The target is a putative MarR family transcriptional regulator from Actinomycetes.

Target sequence: MPRLPRDPARDPTPEQLAATLRSTVGTLVRATRSSDRLAAIPATVLDLLDRRGPMTTADLAAGRGVRHQTMAATVRELTDAGYLAAGPHPADARKKILTLTPAGARALAADRRHRVGALAQALATSLDGDERRALARALHLLDRVAAALTPDGSTPDGSTSDGRAPTERPRHPRPKATRPRIAAP

Starting minibinder sequence: MKPVDSAYFAAMFELELDFADDEEQARQTRSELRELARKNKLTKAGQLWYNDIIEKANRLIEEFERQ

Backbone model:
Amino acid sequence: MPRLPRDPARDPTPEQLAATLRSTVGTLVRATRSSDRLAAIPATVLDLLDRRGPMTTADLAAGRGVRHQTMAATVRELTDAGYLAAGPHPADARKKILTLTPAGARALAADRRHRVGALAQALATSLDGDERRALARALHLLDRVAAALTPDGSTPDGSTSDGRAPTERPRHPRPKATRPRIAAP
Amino acid sequence: MKPVDSAYFAAMFELELDFADDEEQARQTRSELRELARKNKLTKAGQLWYNDIIEKANRLIEEFERQ
Repeated sequence: MPRLPRDPARDPTPEQLAATLRSTVGTLVRATRSSDRLAAIPATVLDLLDRRGPMTTADLAAGRGVRHQTMAATVRELTDAGYLAAGPHPADARKKILTLTPAGARALAADRRHRVGALAQALATSLDGDERRALARALHLLDRVAAALTPDGSTPDGSTSDGRAPTERPRHPRPKATRPRIAAP
Repeated sequence: MKPVDSAYFAAMFELELDFADDEEQARQTRSELRELARKNKLTKAGQLWYNDIIEKANRLIEEFERQ
């Protein structure tokens, strides 16, 4: 795509950028939903523990924006499957702190390799080196925006938000290919 | 499908709802979730996630209809 001379009066507004960003992310989420990968693990919980370290069930429920009973059932299933371990909280023995087991960490790593691999292949076939570098710079800018949306500079959790993410209607989602049947890996 | 897989499966549909652009997308996501839930054995955790996500989808569809 040829680059036009820069004209500040024609630069996208923050509102236009926000709408485009939401639409593009939605397209990527729909395109990368693993319908052919009904993943072998509930990576949402494992991902939080990996990124944030040990957490209580209440911390996980709040971080994911779900009821405590939903998270408690999830934690029980993950613990029974050998992916989590529960131990006493170092500051309050009445609480349990949850950690990833080696099996949980391996399962999460495998899931990430699958998801990253598919996206990496799409990037490699669709973008050249200059375009990939431009994307890397844009992603850094998005990190700054994410930090600004989080009080005290914390990185927001991609799966939940205290400040409600109300449904907004970005325009123009891009459709995707016919989906294969869904199969467990 | 393993019971643990059901919980993960339902949670990924919730993310797709968060980025739905219009009523059609929300309805499509709800329909796909319902279909996969009918074809699969849900664990207790999976059923709780499914109920919460279906409820979320229904509210989202109502919001789009009012616009």

All structures and binding effects here are computed predictions, not experimental findings.

Is the binder likely to gain or lose affinity with Phe19Thr/Ala20Leu/Leu48Pro, given that Phe19 rests on target Arg22, Val25 and Gly26, and Leu48 on target Gln69 and Thr70?

It is predicted to lose a great deal, and the starting sequence remains the working design. No reliable pose emerges. Losing the aromatic ring or putting proline in the third helix could each be responsible.

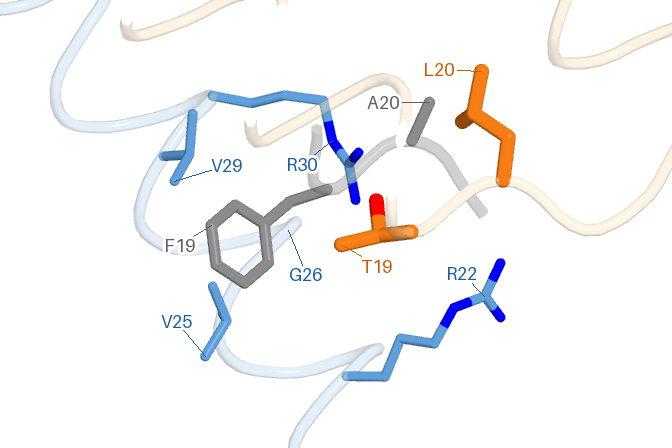
Phe19Thr/Ala20Leu near target Arg22, Val25 and Arg30, with old side chains gray, new ones orange and target residues blue. Here and below, any dashes link polar atoms that lie close in one sampled model; only those that persist from model to model count as bonds in the text.

Would Ala7Leu/Leu15Lys/Ala45Ser bind better or worse? Binder Ala7 grazes target Pro42, Leu15 meets target Val29, and Ala45 lies against target Ala73 and Glu77.

Neither: predicted binding is about the same, and the candidate is set aside. In a shifted pose, Leu7 contacts target Ile41 and Pro42, and Ser45 adds a hydrogen bond to target Glu77. Lys15 hardly reaches target Val29, so gains and losses may cancel.

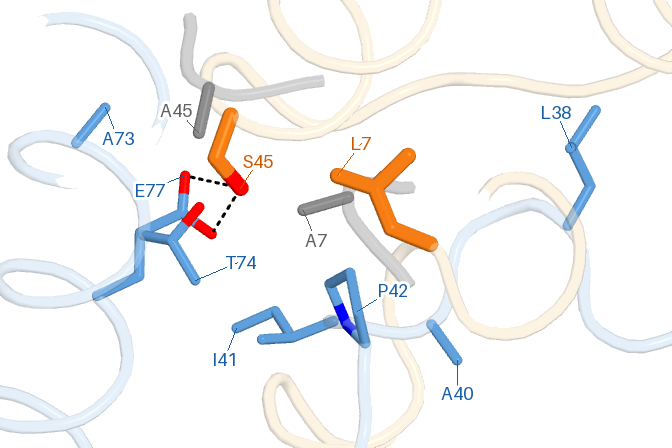
Ala45Ser and Ala7Leu with target Ile41, Pro42, Ala73 and Glu77.

What does Thr43Tyr/Phe64His/Gln67Tyr do to affinity? Of these binder residues, only Thr43 has a steady contact, a hydrogen bond to target Glu77.

It lowers predicted affinity, and the binder cannot be placed with confidence. Tyrosine may be too long to reproduce threonine's bond, though the other replacements could contribute.

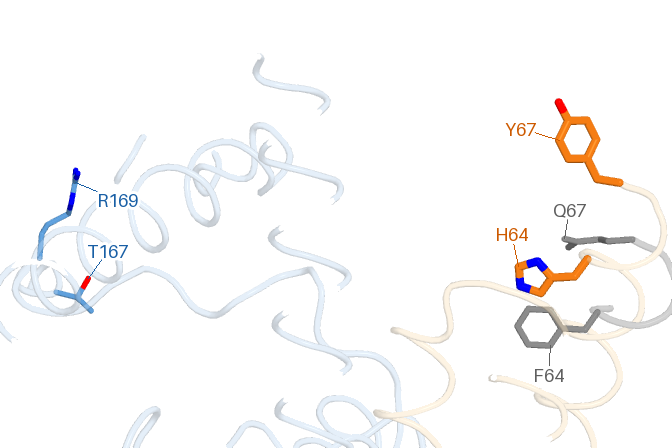
Phe64His/Gln67Tyr with target Thr167 and Arg169.

Is Ala11Trp/Thr43Met likely to gain or lose affinity? Binder Ala11 brushes target Thr44 and Arg64, while Thr43 bonds to target Glu77.

A loss is predicted, with no dependable pose. Methionine lacks threonine's hydroxyl and tryptophan may crowd the interface, but their effects cannot be separated.

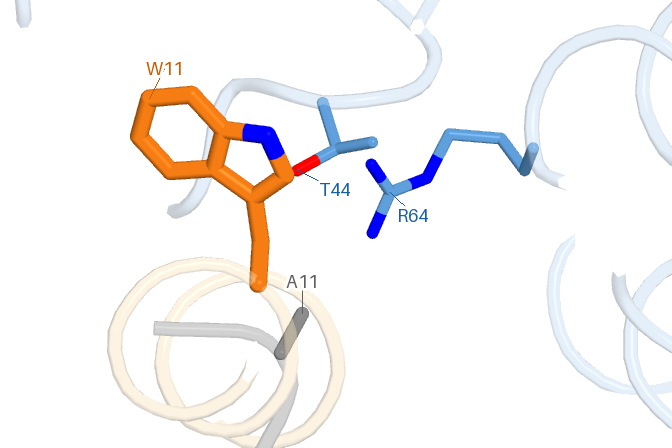
Ala11Trp beside target Thr44 and Arg64.

Would Phe9Tyr/Gln25Glu be a better binder to order? Phe9 leans on target Leu38, and Gln25 hydrogen-bonds to target Arg30.

It is expected to bind about equally, so the working design stands. The pose shifts and neither new residue keeps a steady contact, suggesting that both original contacts are dispensable.

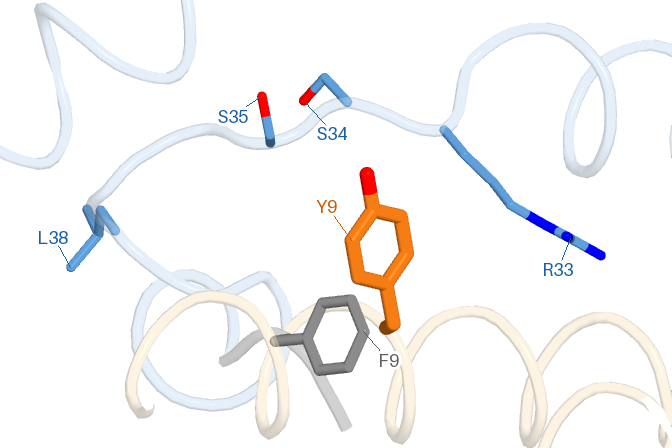
Phe9Tyr with target Arg33 and Leu38.

What does Tyr8Asp/Glu14Asp do to affinity? Binder Tyr8 lies along target Ala39, Ile41, Pro42 and Ala43 and hydrogen-bonds to target Arg115; Glu14 forms a salt bridge with target Arg64.

It raises predicted affinity, and this becomes the working design. The binder shifts, and Asp8 hydrogen-bonds to the backbone of target Ala43, despite the like charge of target Asp111 nearby. Asp14 loses the salt bridge. A short carboxylate may suit that backbone, although neither replacement is tested alone.

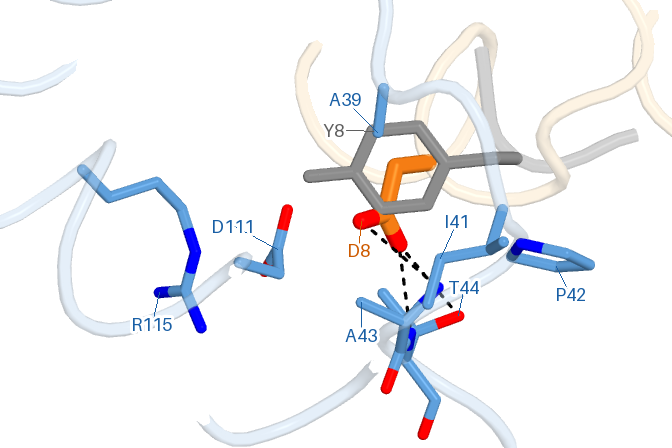
Tyr8Asp among target Ala39, Pro42, Ala43, Asp111 and Arg115.

Is affinity likely to rise or fall with Asp8Pro/Arg59Ile? Binder Asp8 bonds to the backbone of target Ala43, while Arg59 has no steady target partner.

It is predicted to fall. Pro8 touches target Leu38 and Ala39, and Ile59 reaches target Pro180. Proline's side chain cannot hydrogen-bond, which may explain the drop.

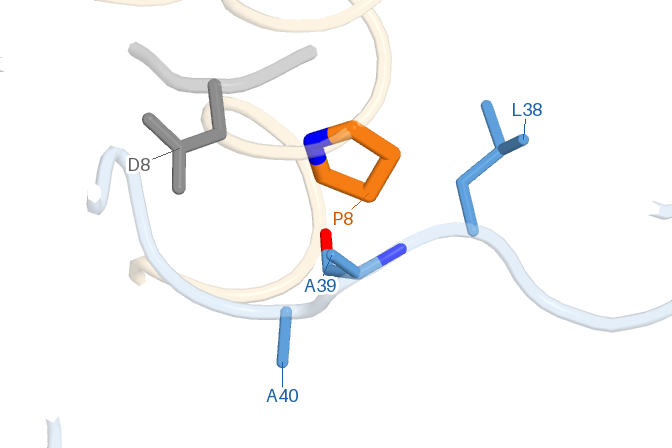
Asp8Pro near target Leu38 and Ala39, with the old binder laid onto the new pose.

Does Val4Ser/Ala11Ser bind better or worse than the working design, where Val4 contacts target Leu38 and Ala11 target Thr44?

Modelled binding is about the same, and neither serine is kept. Ser4 skims target Ala39 and Ala40, while Ser11 makes a backbone hydrogen bond with target Arg64. Extra packing by binder Asp8 and Phe19 may offset the lost valine contact.

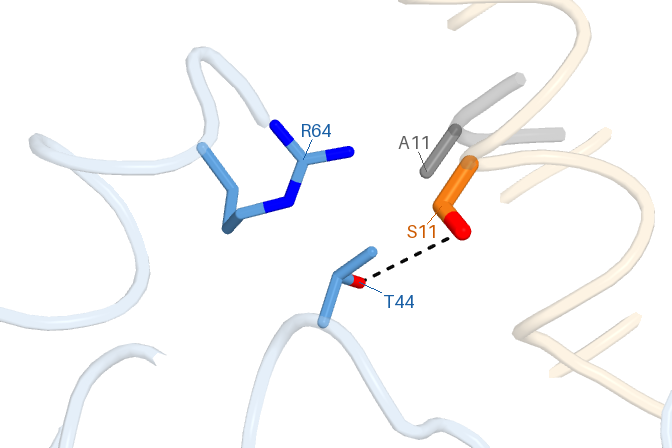
Ala11Ser beside target Thr44 and Arg64.

How does Asp8Leu/Phe13Val/Asn40Leu affect affinity? Binder Asp8 bonds to the target backbone, Phe13 rests on target Arg33, and Asn40 grazes target Leu38.

It lowers computed affinity. The pose moves, leaving Leu8 and Val13 without steady contacts and Leu40 still marginal. Losing the carboxylate, the ring against arginine, or both is the likely cost.

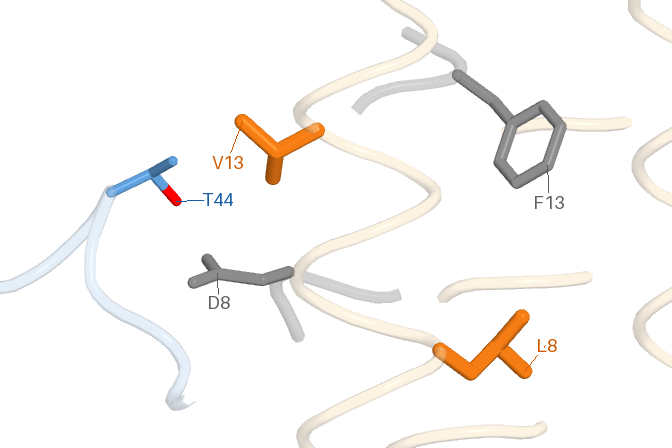
Asp8Leu/Phe13Val with target Thr44, the old binder superimposed on the new pose.

Is Glu16Leu/Arg59Lys likely to gain or lose affinity? Binder Glu16 forms salt bridges with target Arg30 and Arg33; Arg59 makes no lasting contact.

It is expected to lose affinity. Leu16 sits against target Val29 and Arg30, and Lys59 stays unengaged. Nonpolar contact seems a poor substitute for charge pairing beside these arginines.

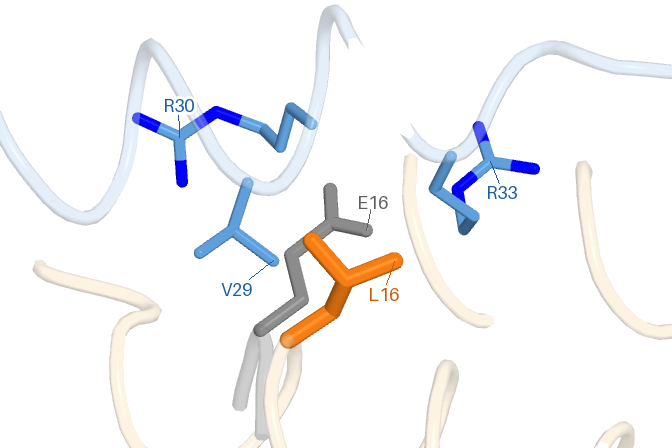
Glu16Leu with target Val29, Arg30 and Arg33.

Would Ser6Trp/Leu17Tyr/Glu63Gln bind better or worse? Binder Ser6 lightly touches target Ala39 and Ile41, and the other two lack steady contacts.

Worse; predicted binding drops. Trp6 reaches target Ile41 and Pro42 and hydrogen-bonds to target Glu77, but the pose shifts. Binder Val4, Glu16 and Asp18 lose interactions with target Leu38, Arg33 and Arg22 respectively, probably outweighing the local gain.

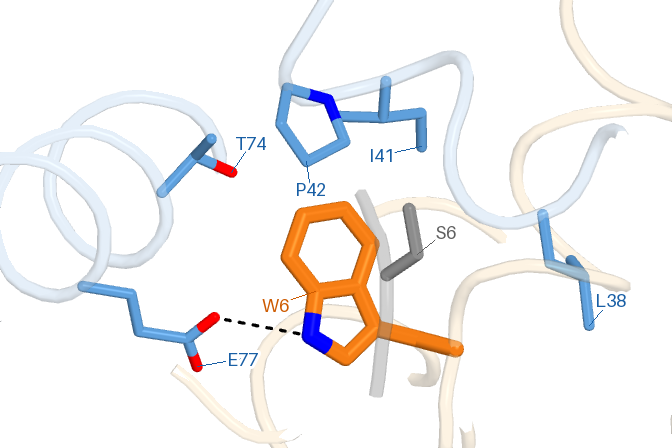
Ser6Trp near target Ile41, Pro42 and Glu77, with the old binder overlaid on the new pose.

What does Ala11Tyr/Leu36Phe do to affinity, when binder Ala11 contacts target Thr44 and Leu36 only just reaches target Leu38?

It raises modelled affinity, and both replacements join the working design. Tyr11 spans target Thr44 and Arg64, while Phe36 has no steady contact and binder Phe9 leaves target Leu38. Tyrosine's reach may help, but phenylalanine could also act indirectly.

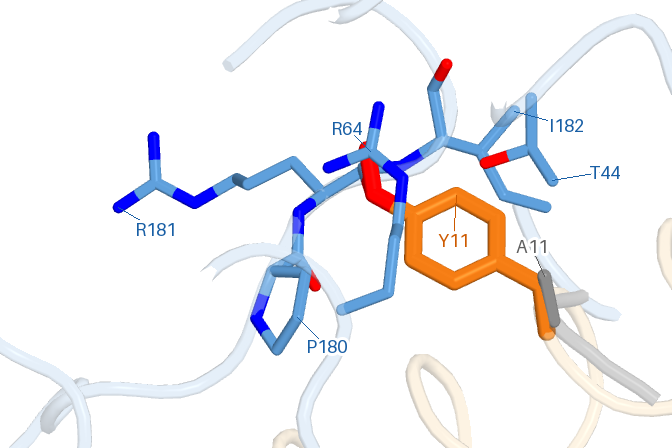
Ala11Tyr with target Thr44, Arg64 and Pro180.

Is Pro3Ile/Asp5Pro/Tyr11Ala likely to gain or lose affinity? Binder Pro3 has no steady contact, Asp5 touches target Pro42 near the like-charged target Glu77, and Tyr11 covers target Thr44 and Arg64.

A large loss is predicted. With no trustworthy pose, contacts cannot explain it, though moving a proline might reshape the binder's opening loop.

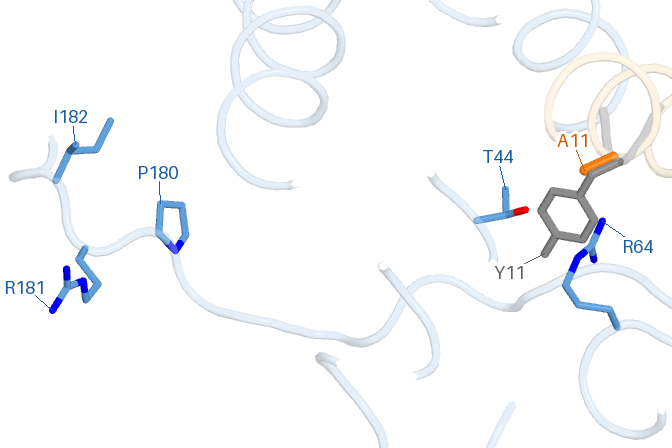
Tyr11Ala beside target Thr44 and Arg64.

Would Asp5Pro/Tyr11Ala/Gln47Lys bind better or worse? Binder Asp5 again starts on target Pro42 and Tyr11 on target Thr44 and Arg64, while Gln47 has no steady partner.

Better; predicted binding improves, and this becomes the working design. Pro5 meets target Leu38, Ala11 touches target Thr44, and Lys47 makes no stable contact. Binder Ser6 gains packing on target Ile41 and Pro42, and Asp8 trades target Ala43 and Arg115 for a hydrogen bond to Thr44. Relieving repulsion at position 5 may help. The previous candidate shares two replacements, so the contrast lies in keeping Pro3, adding Lys47, or both.

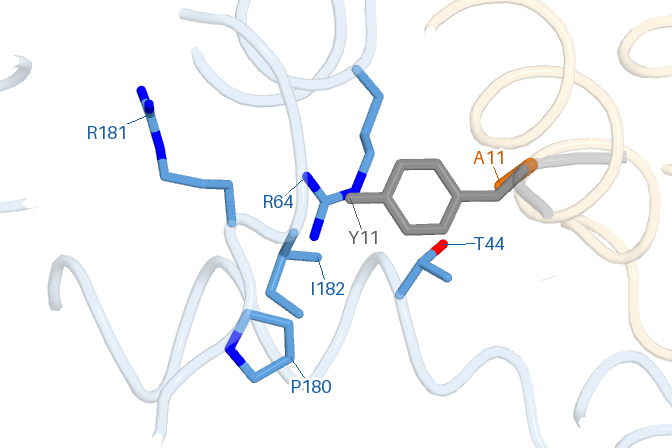
Tyr11Ala with target Thr44, Arg64 and Pro180.

What does Asp8Ser/Phe19Thr do to affinity? Binder Asp8 now hydrogen-bonds to the backbone of target Thr44 and Val45, and Phe19 covers target Arg22, Val25 and Gly26.

It lowers predicted affinity sharply, leaving no credible pose. The smaller side chains may weaken two anchors at once.

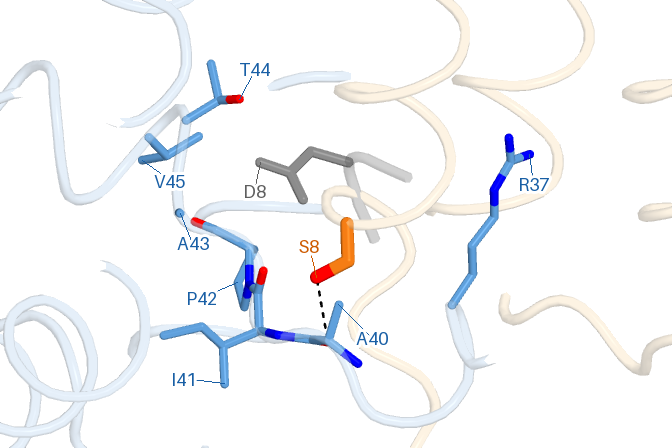
Asp8Ser near target Pro42, Thr44 and Val45.

Is affinity likely to rise or fall with Phe19Val/Ile53Val? Binder Phe19 lies on target Arg22, Val25 and Gly26, while Ile53 brushes target Val66.

It is predicted to fall steeply. Val19 reaches only target Gly26, Val53 has no steady contact, and binder Asp8 and Glu16 lose contacts too. Valine is probably too small to cover the helix surface that glycine leaves open.

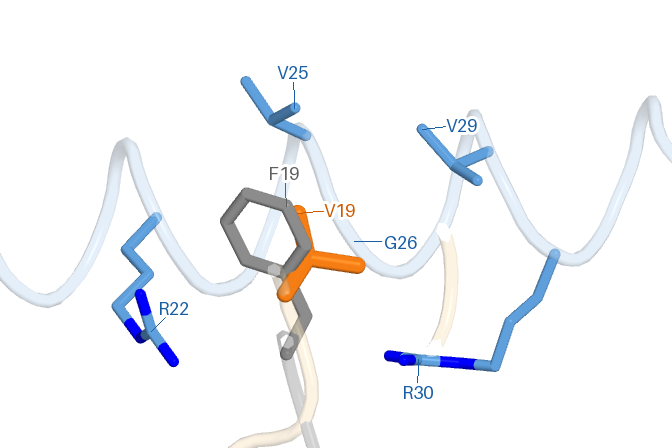
Phe19Val against target Arg22, Val25 and Gly26.

Would Asp18Leu/Asp21Asn bind better or worse? Both binder residues engage target Arg22, Asp18 through its backbone and Asp21 through a salt bridge.

Neither: computed binding is about the same, and the working design stays. Leu18 keeps the backbone bond and Asn21 hydrogen-bonds to the same arginine, suggesting that negative charge is optional here.

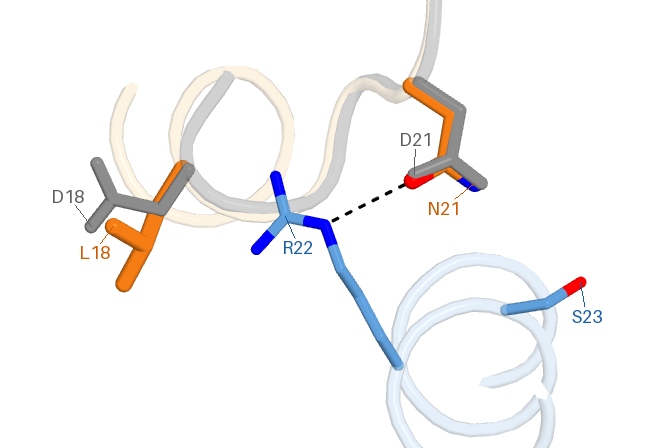
Asp18Leu/Asp21Asn beside target Arg22 and Ser23.

Which design comes out best overall?

The one carrying Asp5Pro/Tyr8Asp/Glu14Asp/Leu36Phe/Gln47Lys is predicted to bind far better than the start, with a confidently modelled interface.

Its sequence: MKPVPSADFAAMFDLELDFADDEEQARQTRSELREFARKNKLTKAGKLWYNDIIEKANRLIEEFERQ

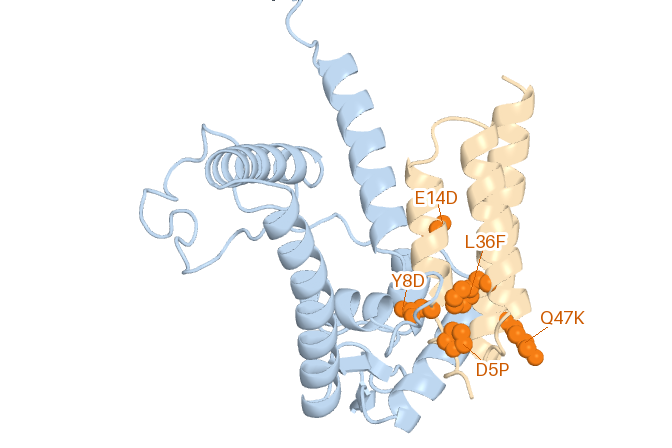
The final complex, with the target pale blue, the binder pale orange and side chains that differ from the start as orange spheres.

What does this target want from a binder?

The predictions favor a large aromatic at binder position 19, over target Val25 and Gly26; aspartate at 8, bonding to the target backbone around Thr44; and glutamate at 16, pairing with target Arg33. They also support keeping Phe13 against that arginine and a small hydroxyl side chain at 43 for target Glu77. These are inferences, since replacements always come in groups. Binder Trp49 and Asp52 engage the target between Arg64 and Thr74, though neither is varied.

Binder positions 9, 18, 21 and 25 appear tolerant, and 11 accepts alanine, serine or tyrosine. The predictions argue against shrinking Phe19, removing the carboxylate at 8 or 16, adding bulk at 6 or 43, and placing proline inside the third helix.